# Side-chain swaps in a minibinder against a plant gamma-glutamylcyclotransferase

Target, a putative gamma-glutamylcyclotransferase from Mesangiospermae: MAMAAAAGGNQVHNVFVYGSLLADDVVRALLSRIPQSSPAILNGYHRFSIKGRVYPAILPVENKKVSGKVLHGITDPELYILDEYEDVEYERVTVDVSLMDNSNKTQALAYVWSDKNDPNLYGEWDFEEWKRTQMEDFAKMSAEFRQDLEQPESKTRIATYESFYQQDGGRPLMP

Starting binder, 71 residues: QDEYKELKKAAIKFLREISEGKVDRKEFKKFLKKMLKVYYYGKNQGNEELAKKTERLIRKVFNLYMFVQSQ

Folding the sequences together gives this model.
Amino acid sequence: MAMAAAAGGNQVHNVFVYGSLLADDVVRALLSRIPQSSPAILNGYHRFSIKGRVYPAILPVENKKVSGKVLHGITDPELYILDEYEDVEYERVTVDVSLMDNSNKTQALAYVWSDKNDPNLYGEWDFEEWKRTQMEDFAKMSAEFRQDLEQPESKTRIATYESFYQQDGGRPLMP
Amino acid sequence: QDEYKELKKAAIKFLREISEGKVDRKEFKKFLKKMLKVYYYGKNQGNEELAKKTERLIRKVFNLYMFVQSQ
């Protein structure tokens, strides 16, 4: 059931983040606020680079851990935004994380790579390198994503996709 | 929503193939056509959610393809 089913809930969520959402500018672009957060460790996972992408993925790997943070008090509408932002490449799961401030364990939602056997995952993703080279452009893209999420589909983008298809003799698709 | 679920499964595989460099222009245009058909099906049925979700999926696949081609 769509967003109407969530109308009666006052649930808030903890969300463990480890990639672009570590950047306050990206989170602000998506959520219009910066949630309270706590530094945290996710044990039993590794943070990979992905061929062809600038953002990371995590998957379970024994004896590995991922440094990140927990975003507290994420509402159901905000979780919807994050689900749409992570889209099809990630699966939202419940994990246990260790808070670095007080060593307490807590449950959080995390976005784990959906293709468990993806050969394009490699190495170890470097947040500081991403922050230096990608963060500003990524924050701008995230703000555009948020604006697009609130609007009807773009007729201009659809026209672009149809034009690309037709360049080699494809036929127009009906609106 | 079965149309979107099936398209989503196919898109995950296709995104992987794009990343592997296995998708040429002909294959990309074929998958783009498949996605556009689902988009227009949603519009024809008055299903705004399907149309919006499908357009966002097209954007994701399109942007990755163009990014990989620029490397």
């Amino acid at each position: 059931m769509a967003m109407a089913a969530a109308a009666g809930g006052n649930q808030v969520h903890n969300v463990f983040v480890y990639g672009s959402l570590l950047a306050d500018d990206v989170v602000r672009a998506l959520l219009s606020r910066i949630p309270q957060s706590s530094p945290a460790i996710l044990n039993g996972y590794h943070r990979f680079s992905i061929k062809g992408r600038v953002y990371p993925a995590i998957l379970p790997v024994e004896n590995k851990k991922v440094s990140g943070k927990v975003l507290h008090g994420i509402t159901d509408p905000e979780l919807y935004i994050l689900d749409e932002y992570e889209d099809v490449e990630y699966e939202r799961v419940t994990v246990d994380v260790s808070l670095m401030d007080n060593s307490n364990k807590t449950q959080a939602l995390a976005y784990v790579w959906s293709d468990k056997n993806d050969p394009n995952l490699y190495g170890e993703w470097d947040f500081e390198e991403w922050k230096r080279t990608q963060m500003e452009d990524f924050a701008k893209m995230s703000a555009e994503f948020r604006q697009d999420l609130e609007q009807p589909e773009s007729k201009t983008r659809i026209a672009t996709y149809e034009s690309f298809y037709q360049q080699d003799g494809g036929r127009p698709l009906m609106p | 929503q079965d149309e979107y679920k099936e398209l989503k499964k196919a898109a995950i595989k296709f995104l992987r193939e794009i990343s592997e460099g296995k998708v040429d222009r002909k294959e990309f245009k074929k998958f783009l056509k498949k996605m556009l058909k689902v988009y227009y099906y949603g519009k024809n049925q008055g299903n705004e959610e399907l149309a919006k979700k499908t357009e966002r999926l097209i954007r994701k696949v399109f942007n990755l393809y163009m990014f990989v081609q620029s490397q």

The binder meets the site with three helices. Helix 1 lies against target loops carrying Val88, Glu89 and Asp115, and helix 2 covers the target's aromatic Tyr161, Phe164 and Tyr165. Helix 3 reaches both regions and faces the target's charged Glu84, Glu153 and Arg157.

All structures and outcomes here are computed predictions, with no experiment to confirm them. Each mutant is made from the current lead, initially the starting binder, and compared with it.

## 1. Binder positions 43 and 60

Here's the takeaway for lysine 43 to leucine with lysine 60 to serine: predicted binding deteriorates. In the current lead, these lysines form salt bridges with target Glu153 and Glu89, respectively. Neutral replacements cannot pair charges, which may explain the loss, but the mutant has no reliable placement and neither swap is tested alone.

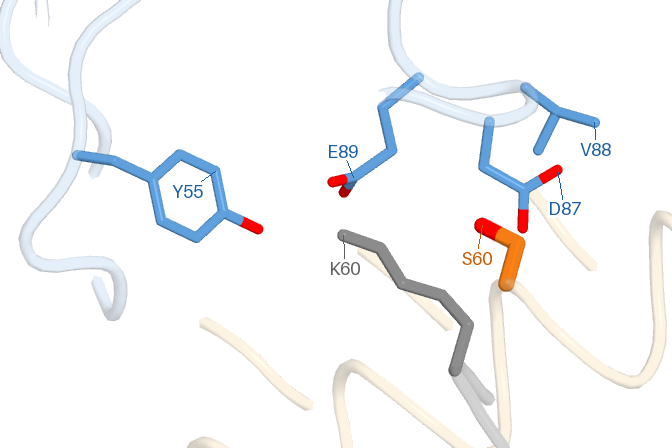
Lysine 60 to serine near target Asp87, Val88 and Glu89, with the old side chain gray, the new one orange and target residues blue. Dashes in these pictures mark polar contacts in a single prediction; the text follows the consensus of the predictions, so the two can differ.

## 2. Binder position 15

The leucine 15 to lysine change seems to hurt predicted binding. Binder Leu15 rests against target Glu89, so a positive charge might look attractive, yet the mutant's position on the target becomes uncertain. Leucine's nonpolar packing probably matters more here than a possible charge pair.

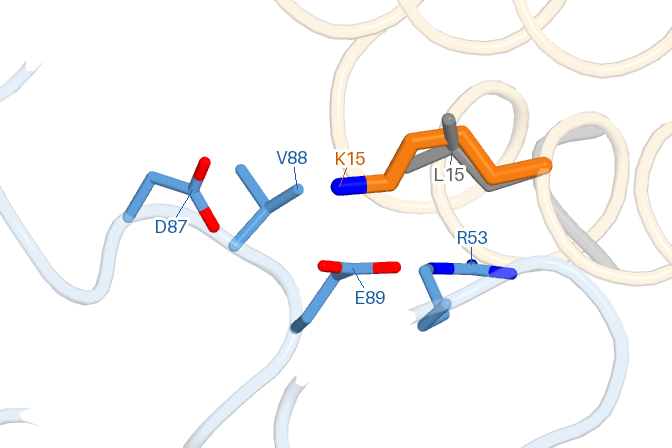
Leucine 15 to lysine, laid onto the earlier design's pose, near target Arg53, Val88 and Glu89.

## 3. Binder positions 39 and 60

In our computational screen, tyrosine 39 to glutamate with lysine 60 to leucine is predicted to weaken binding. Binder Tyr39 hydrogen-bonds to target Glu153 and lies against Ile158, while binder Lys60 pairs with target Glu89. No dependable complex emerges. Adding an acid and removing a base plausibly suits this acidic surface poorly.

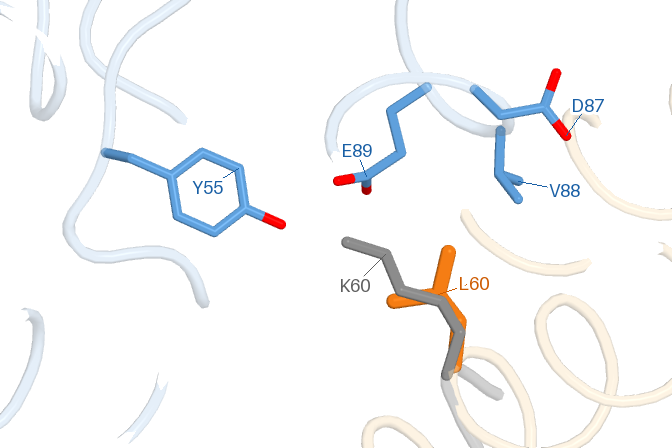
Lysine 60 to leucine beside target Asp87, Val88 and Glu89.

## 4. Binder positions 15, 20 and 62

The takeaway for leucine 15 to tyrosine, glutamate 20 to glutamine and phenylalanine 62 to valine is that modelled binding deteriorates. Binder Leu15 touches target Glu89, binder Glu20 only grazes the site, and binder Phe62 sits against target Tyr161 and Phe164. Valine may underfill that aromatic patch, or tyrosine may crowd the loop, but the new contacts are too uncertain to tell.

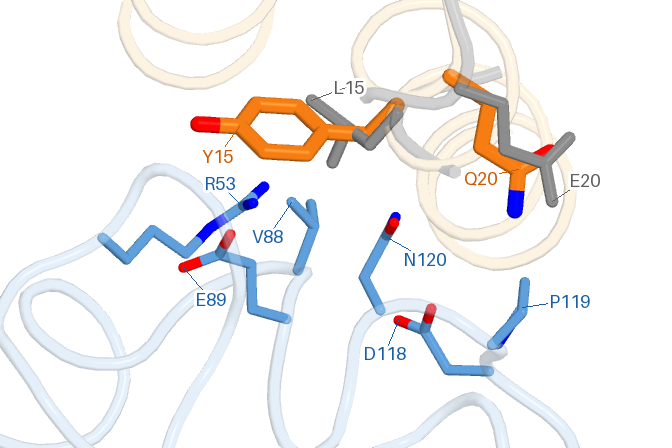
Leucine 15 to tyrosine and glutamate 20 to glutamine, with target Arg53, Glu89, Pro119 and Asn120.

## 5. Binder positions 19, 55 and 59

Changing serine 19 to glycine, glutamate 55 to tyrosine and arginine 59 to asparagine seems to help predicted binding. Binder Gly19 gives up a hydrogen bond to target Arg53. Binder Tyr55 trades a salt bridge with target Arg157 for packing against it, and hydrogen-bonds to the target's Ser154 backbone. Binder Asn59 loses a salt bridge to target Asp148 but gains a hydrogen bond to target Tyr161.

Position 59 also stops holding a positive charge beside target Arg157. That relief and the added packing may outweigh the lost bonds, though no swap is isolated. This mutant becomes the current lead.

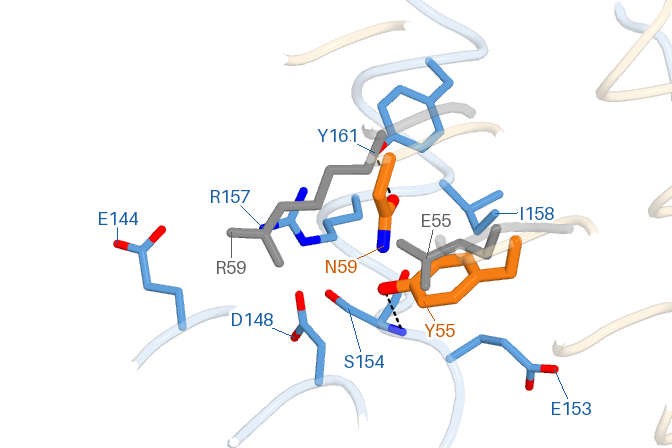
Glutamate 55 to tyrosine and arginine 59 to asparagine among target Asp148, Glu153, Ser154, Arg157 and Tyr161.

## 6. Binder positions 32 and 66

Our screen predicts that leucine 32 to arginine with methionine 66 to leucine greatly weakens binding. Both original side chains lean on target Phe164, and binder Leu32 also meets target Tyr161. The mutant finds no convincing fit, possibly because burying arginine's charge in this patch is costly.

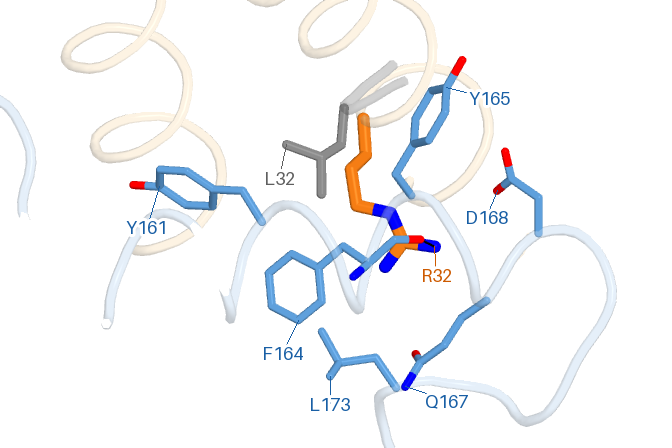
Leucine 32 to arginine near target Tyr161, Phe164 and Tyr165.

## 7. Binder position 16

Here's the takeaway for arginine 16 to leucine: computed binding deteriorates. Binder Arg16 forms a salt bridge with target Asp115, touches Pro119 and makes a backbone hydrogen bond to Asn120. Leucine instead touches only target Gly52.

Elsewhere, binder Tyr4 gains packing against target Asp87 and Val88, while binder Ile12 and Leu15 lose theirs on the same loop. Arginine appears to hold helix 1 in place.

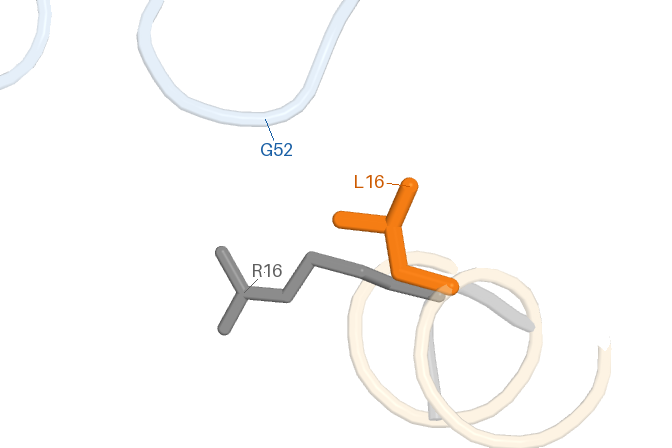
Arginine 16 to leucine beside target Gly52, with the old binder laid onto the new pose.

## 8. Binder positions 12, 19 and 52

Changing isoleucine 12 to leucine, glycine 19 to arginine and lysine 52 to arginine seems to hurt predicted binding badly. Binder Ile12 rests on target Val88, binder Gly19 skims the target's Lys51 to Arg53 loop, and binder Lys52 makes little contact. A long, positive side chain at 19 could crowd and repel that basic loop, although there is no trustworthy mutant structure to check.

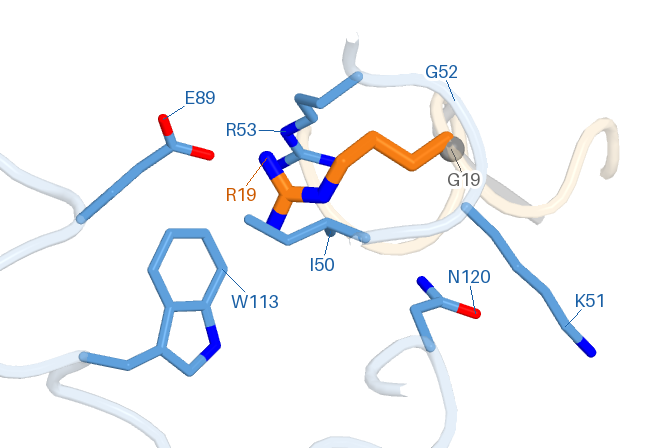
Glycine 19 to arginine, laid onto the earlier design's pose, near target Lys51, Gly52, Arg53 and Asn120.

## 9. Binder positions 8, 28 and 40

In our screen, lysine 8 to glutamate, phenylalanine 28 to leucine and tyrosine 40 to leucine are together predicted to weaken binding sharply. Binder Lys8 pairs with target Asp87, binder Phe28 meets target Phe164, and binder Tyr40 hydrogen-bonds to target Glu162 while covering Leu173 and Met174. The mutant cannot be placed reliably. Repulsion from target Asp87 and the loss of either ring are all plausible causes.

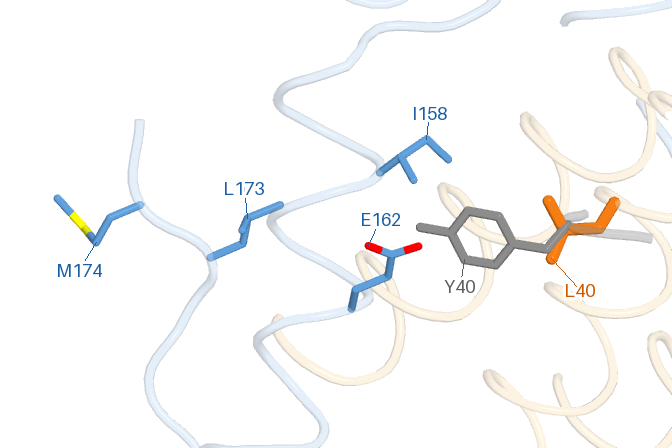
Tyrosine 40 to leucine with target Ile158, Glu162, Leu173 and Met174.

## 10. Binder positions 20 and 56

The takeaway for glutamate 20 to methionine with arginine 56 to lysine is that predicted binding deteriorates steeply. Binder Glu20 touches target Asn120, and binder Arg56 bridges to target Glu84 while lying against Leu149. Lysine keeps the charge but may lack the necessary reach and hydrogen-bonding geometry. With the mutant's arrangement unresolved, methionine could equally be responsible.

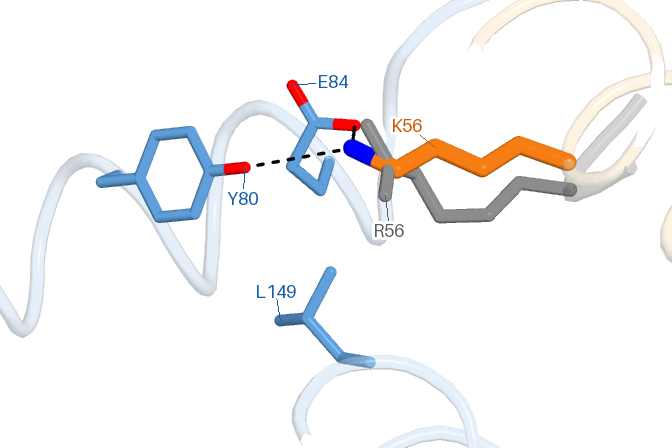
Arginine 56 to lysine near target Tyr80, Glu84 and Leu149.

## 11. Binder position 32

The leucine 32 to isoleucine change seems to do almost nothing to predicted binding. Isoleucine keeps contact with target Tyr161 but loses Phe164. Other shifts may offset one another: binder Lys53 gains a salt bridge to target Glu84, for example, while binder Arg25 releases target Phe164 and Gln167. The current lead keeps leucine.

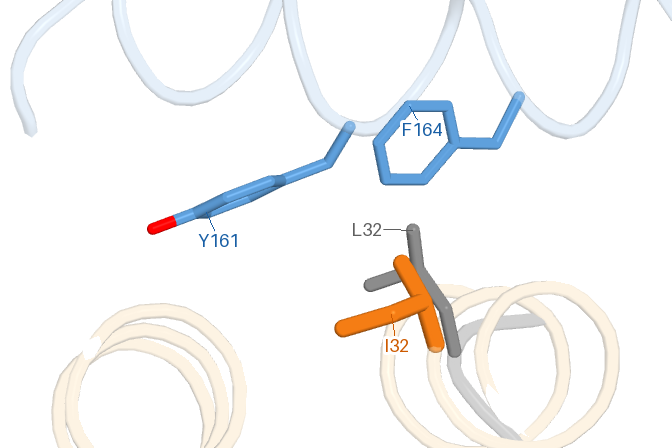
Leucine 32 to isoleucine beside target Tyr161 and Phe164.

## 12. Binder position 33

In our computational screen, lysine 33 to glutamate is predicted to strengthen binding. Both side chains hydrogen-bond to target Tyr165 and lie against it. Glutamate drops the contact with target Leu173, which binder Lys37 picks up, and binder Leu32 now reaches target Tyr165. No new salt bridge to the target appears, so the benefit may come from helix 2 settling differently. The swap is carried forward.

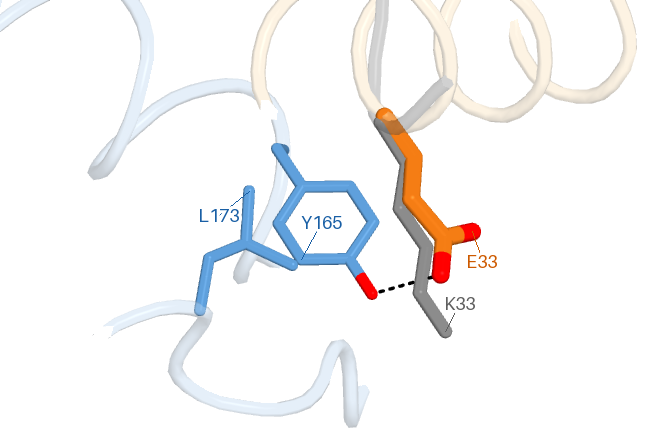
Lysine 33 to glutamate with target Tyr165 and Leu173.

## 13. Binder positions 8, 25 and 52

Here's the takeaway for lysine 8 to arginine, arginine 25 to serine and lysine 52 to arginine: modelled binding improves. Binder Arg8 keeps the salt bridge to target Asp87 and hydrogen-bonds to the target backbone at Val88 instead of Asp87. Binder Ser25 lets go of target Phe164 and Gln167, and binder Arg52 loses a bond to the target's Gln151 backbone.

Meanwhile, binder Lys60 leaves target Glu89 for the backbone of Glu84 and Asp87. A better grip on this stretch may explain the gain, but the swaps cannot be credited separately. All three enter the current lead.

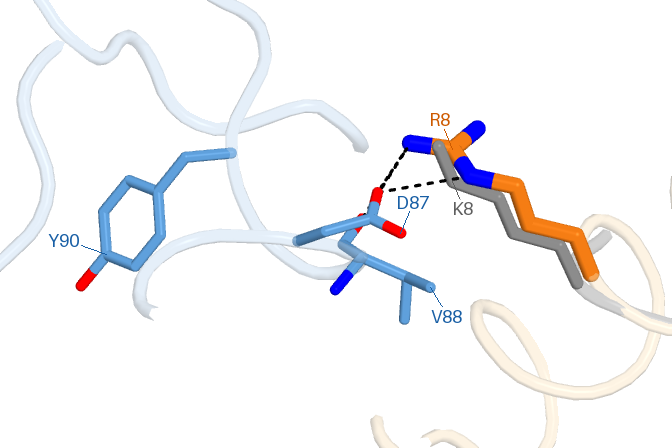
Lysine 8 to arginine beside target Asp87, Val88 and Tyr90.

## 14. Binder positions 52 and 63

Changing arginine 52 to lysine and asparagine 63 to aspartate seems to help predicted binding. Either residue at 52 only brushes target Glu153. Binder Asp63 turns a glancing contact with target Arg157 into a salt bridge, and binder Asn59 gains a hydrogen bond to the same arginine. The new charge pair is the likelier cause, though it is not tested alone. Both swaps are kept.

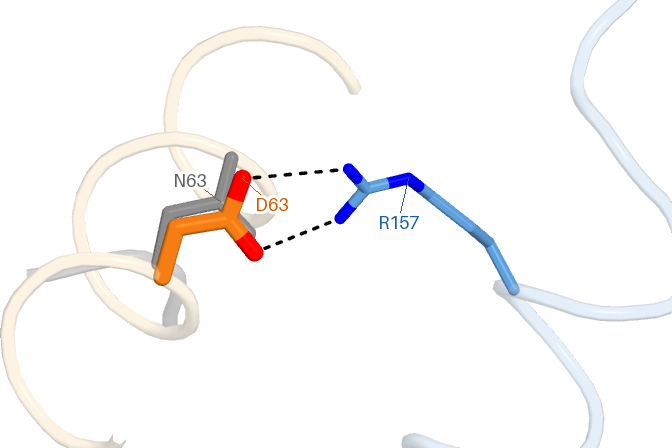
Asparagine 63 to aspartate with target Arg157.

## 15. Binder positions 58, 63 and 64

Our screen predicts that isoleucine 58 to tyrosine, aspartate 63 to glutamate and leucine 64 to valine together greatly weaken binding. The original residues contact target Tyr161, Arg157 and Arg53, respectively. Tyrosine may be too bulky, glutamate too long or valine too short, but the predicted complex is too doubtful to separate these possibilities.

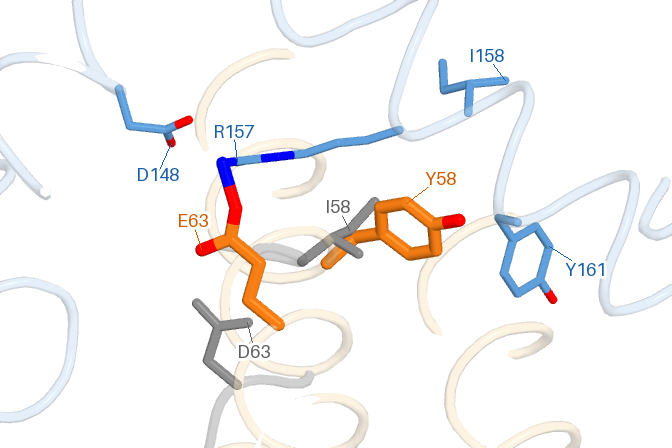
Isoleucine 58 to tyrosine and aspartate 63 to glutamate near target Asp148, Arg157, Ile158 and Tyr161.

## The final design

The best design overall is mutant 14: QDEYKELRKAAIKFLREIGEGKVDSKEFKKFLEKMLKVYYYGKNQGNEELAKKTYRLINKVFDLYMFVQSQ

It carries Arg8, Gly19, Ser25, Glu33, Tyr55, Asn59 and Asp63, with position 52 back at lysine. Its predicted binding is far better than the starting binder's, and its interface is modelled with confidence.

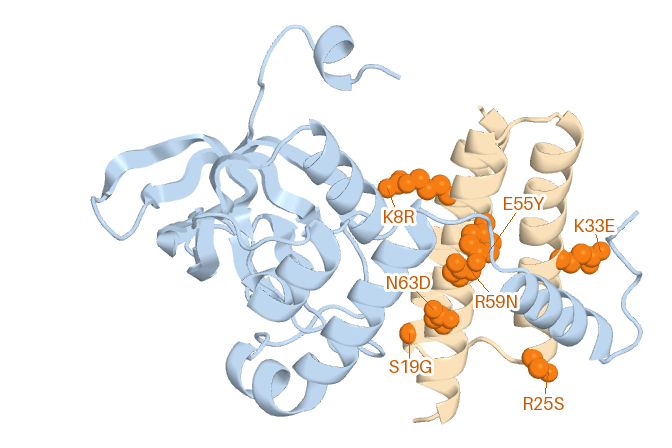
The final complex, with the target pale blue, the binder pale orange and side chains that differ from the start as orange spheres.

## What this target wants from a binder

Along the target's acidic stretches, the predictions favor positive binder side chains: Arg8 at target Asp87, Arg16 at Asp115, Lys43 at Glu153, Arg56 at Glu84 and Lys60 against the nearby backbone. Target Arg157 calls for different partners, with the binder's aromatic Tyr55, neutral polar Asn59 and short acidic Asp63 around it.

Over target Tyr161, Phe164 and Tyr165, the predictions favor nonpolar cover from binder Phe28, Leu32, Ile58 and Phe62, with isoleucine tolerated at 32 and glutamate preferred to lysine at 33. Binder Tyr39 and Tyr40 extend that packing toward target Ile158 and Leu173.

The clearest swaps to avoid, each tested alone, are lysine at binder position 15 and leucine at 16. Combined swaps argue more tentatively against arginine at 19 or 32, acids at 8 or 39, removing the charge at 60, and shrinking the binder's interface aromatics.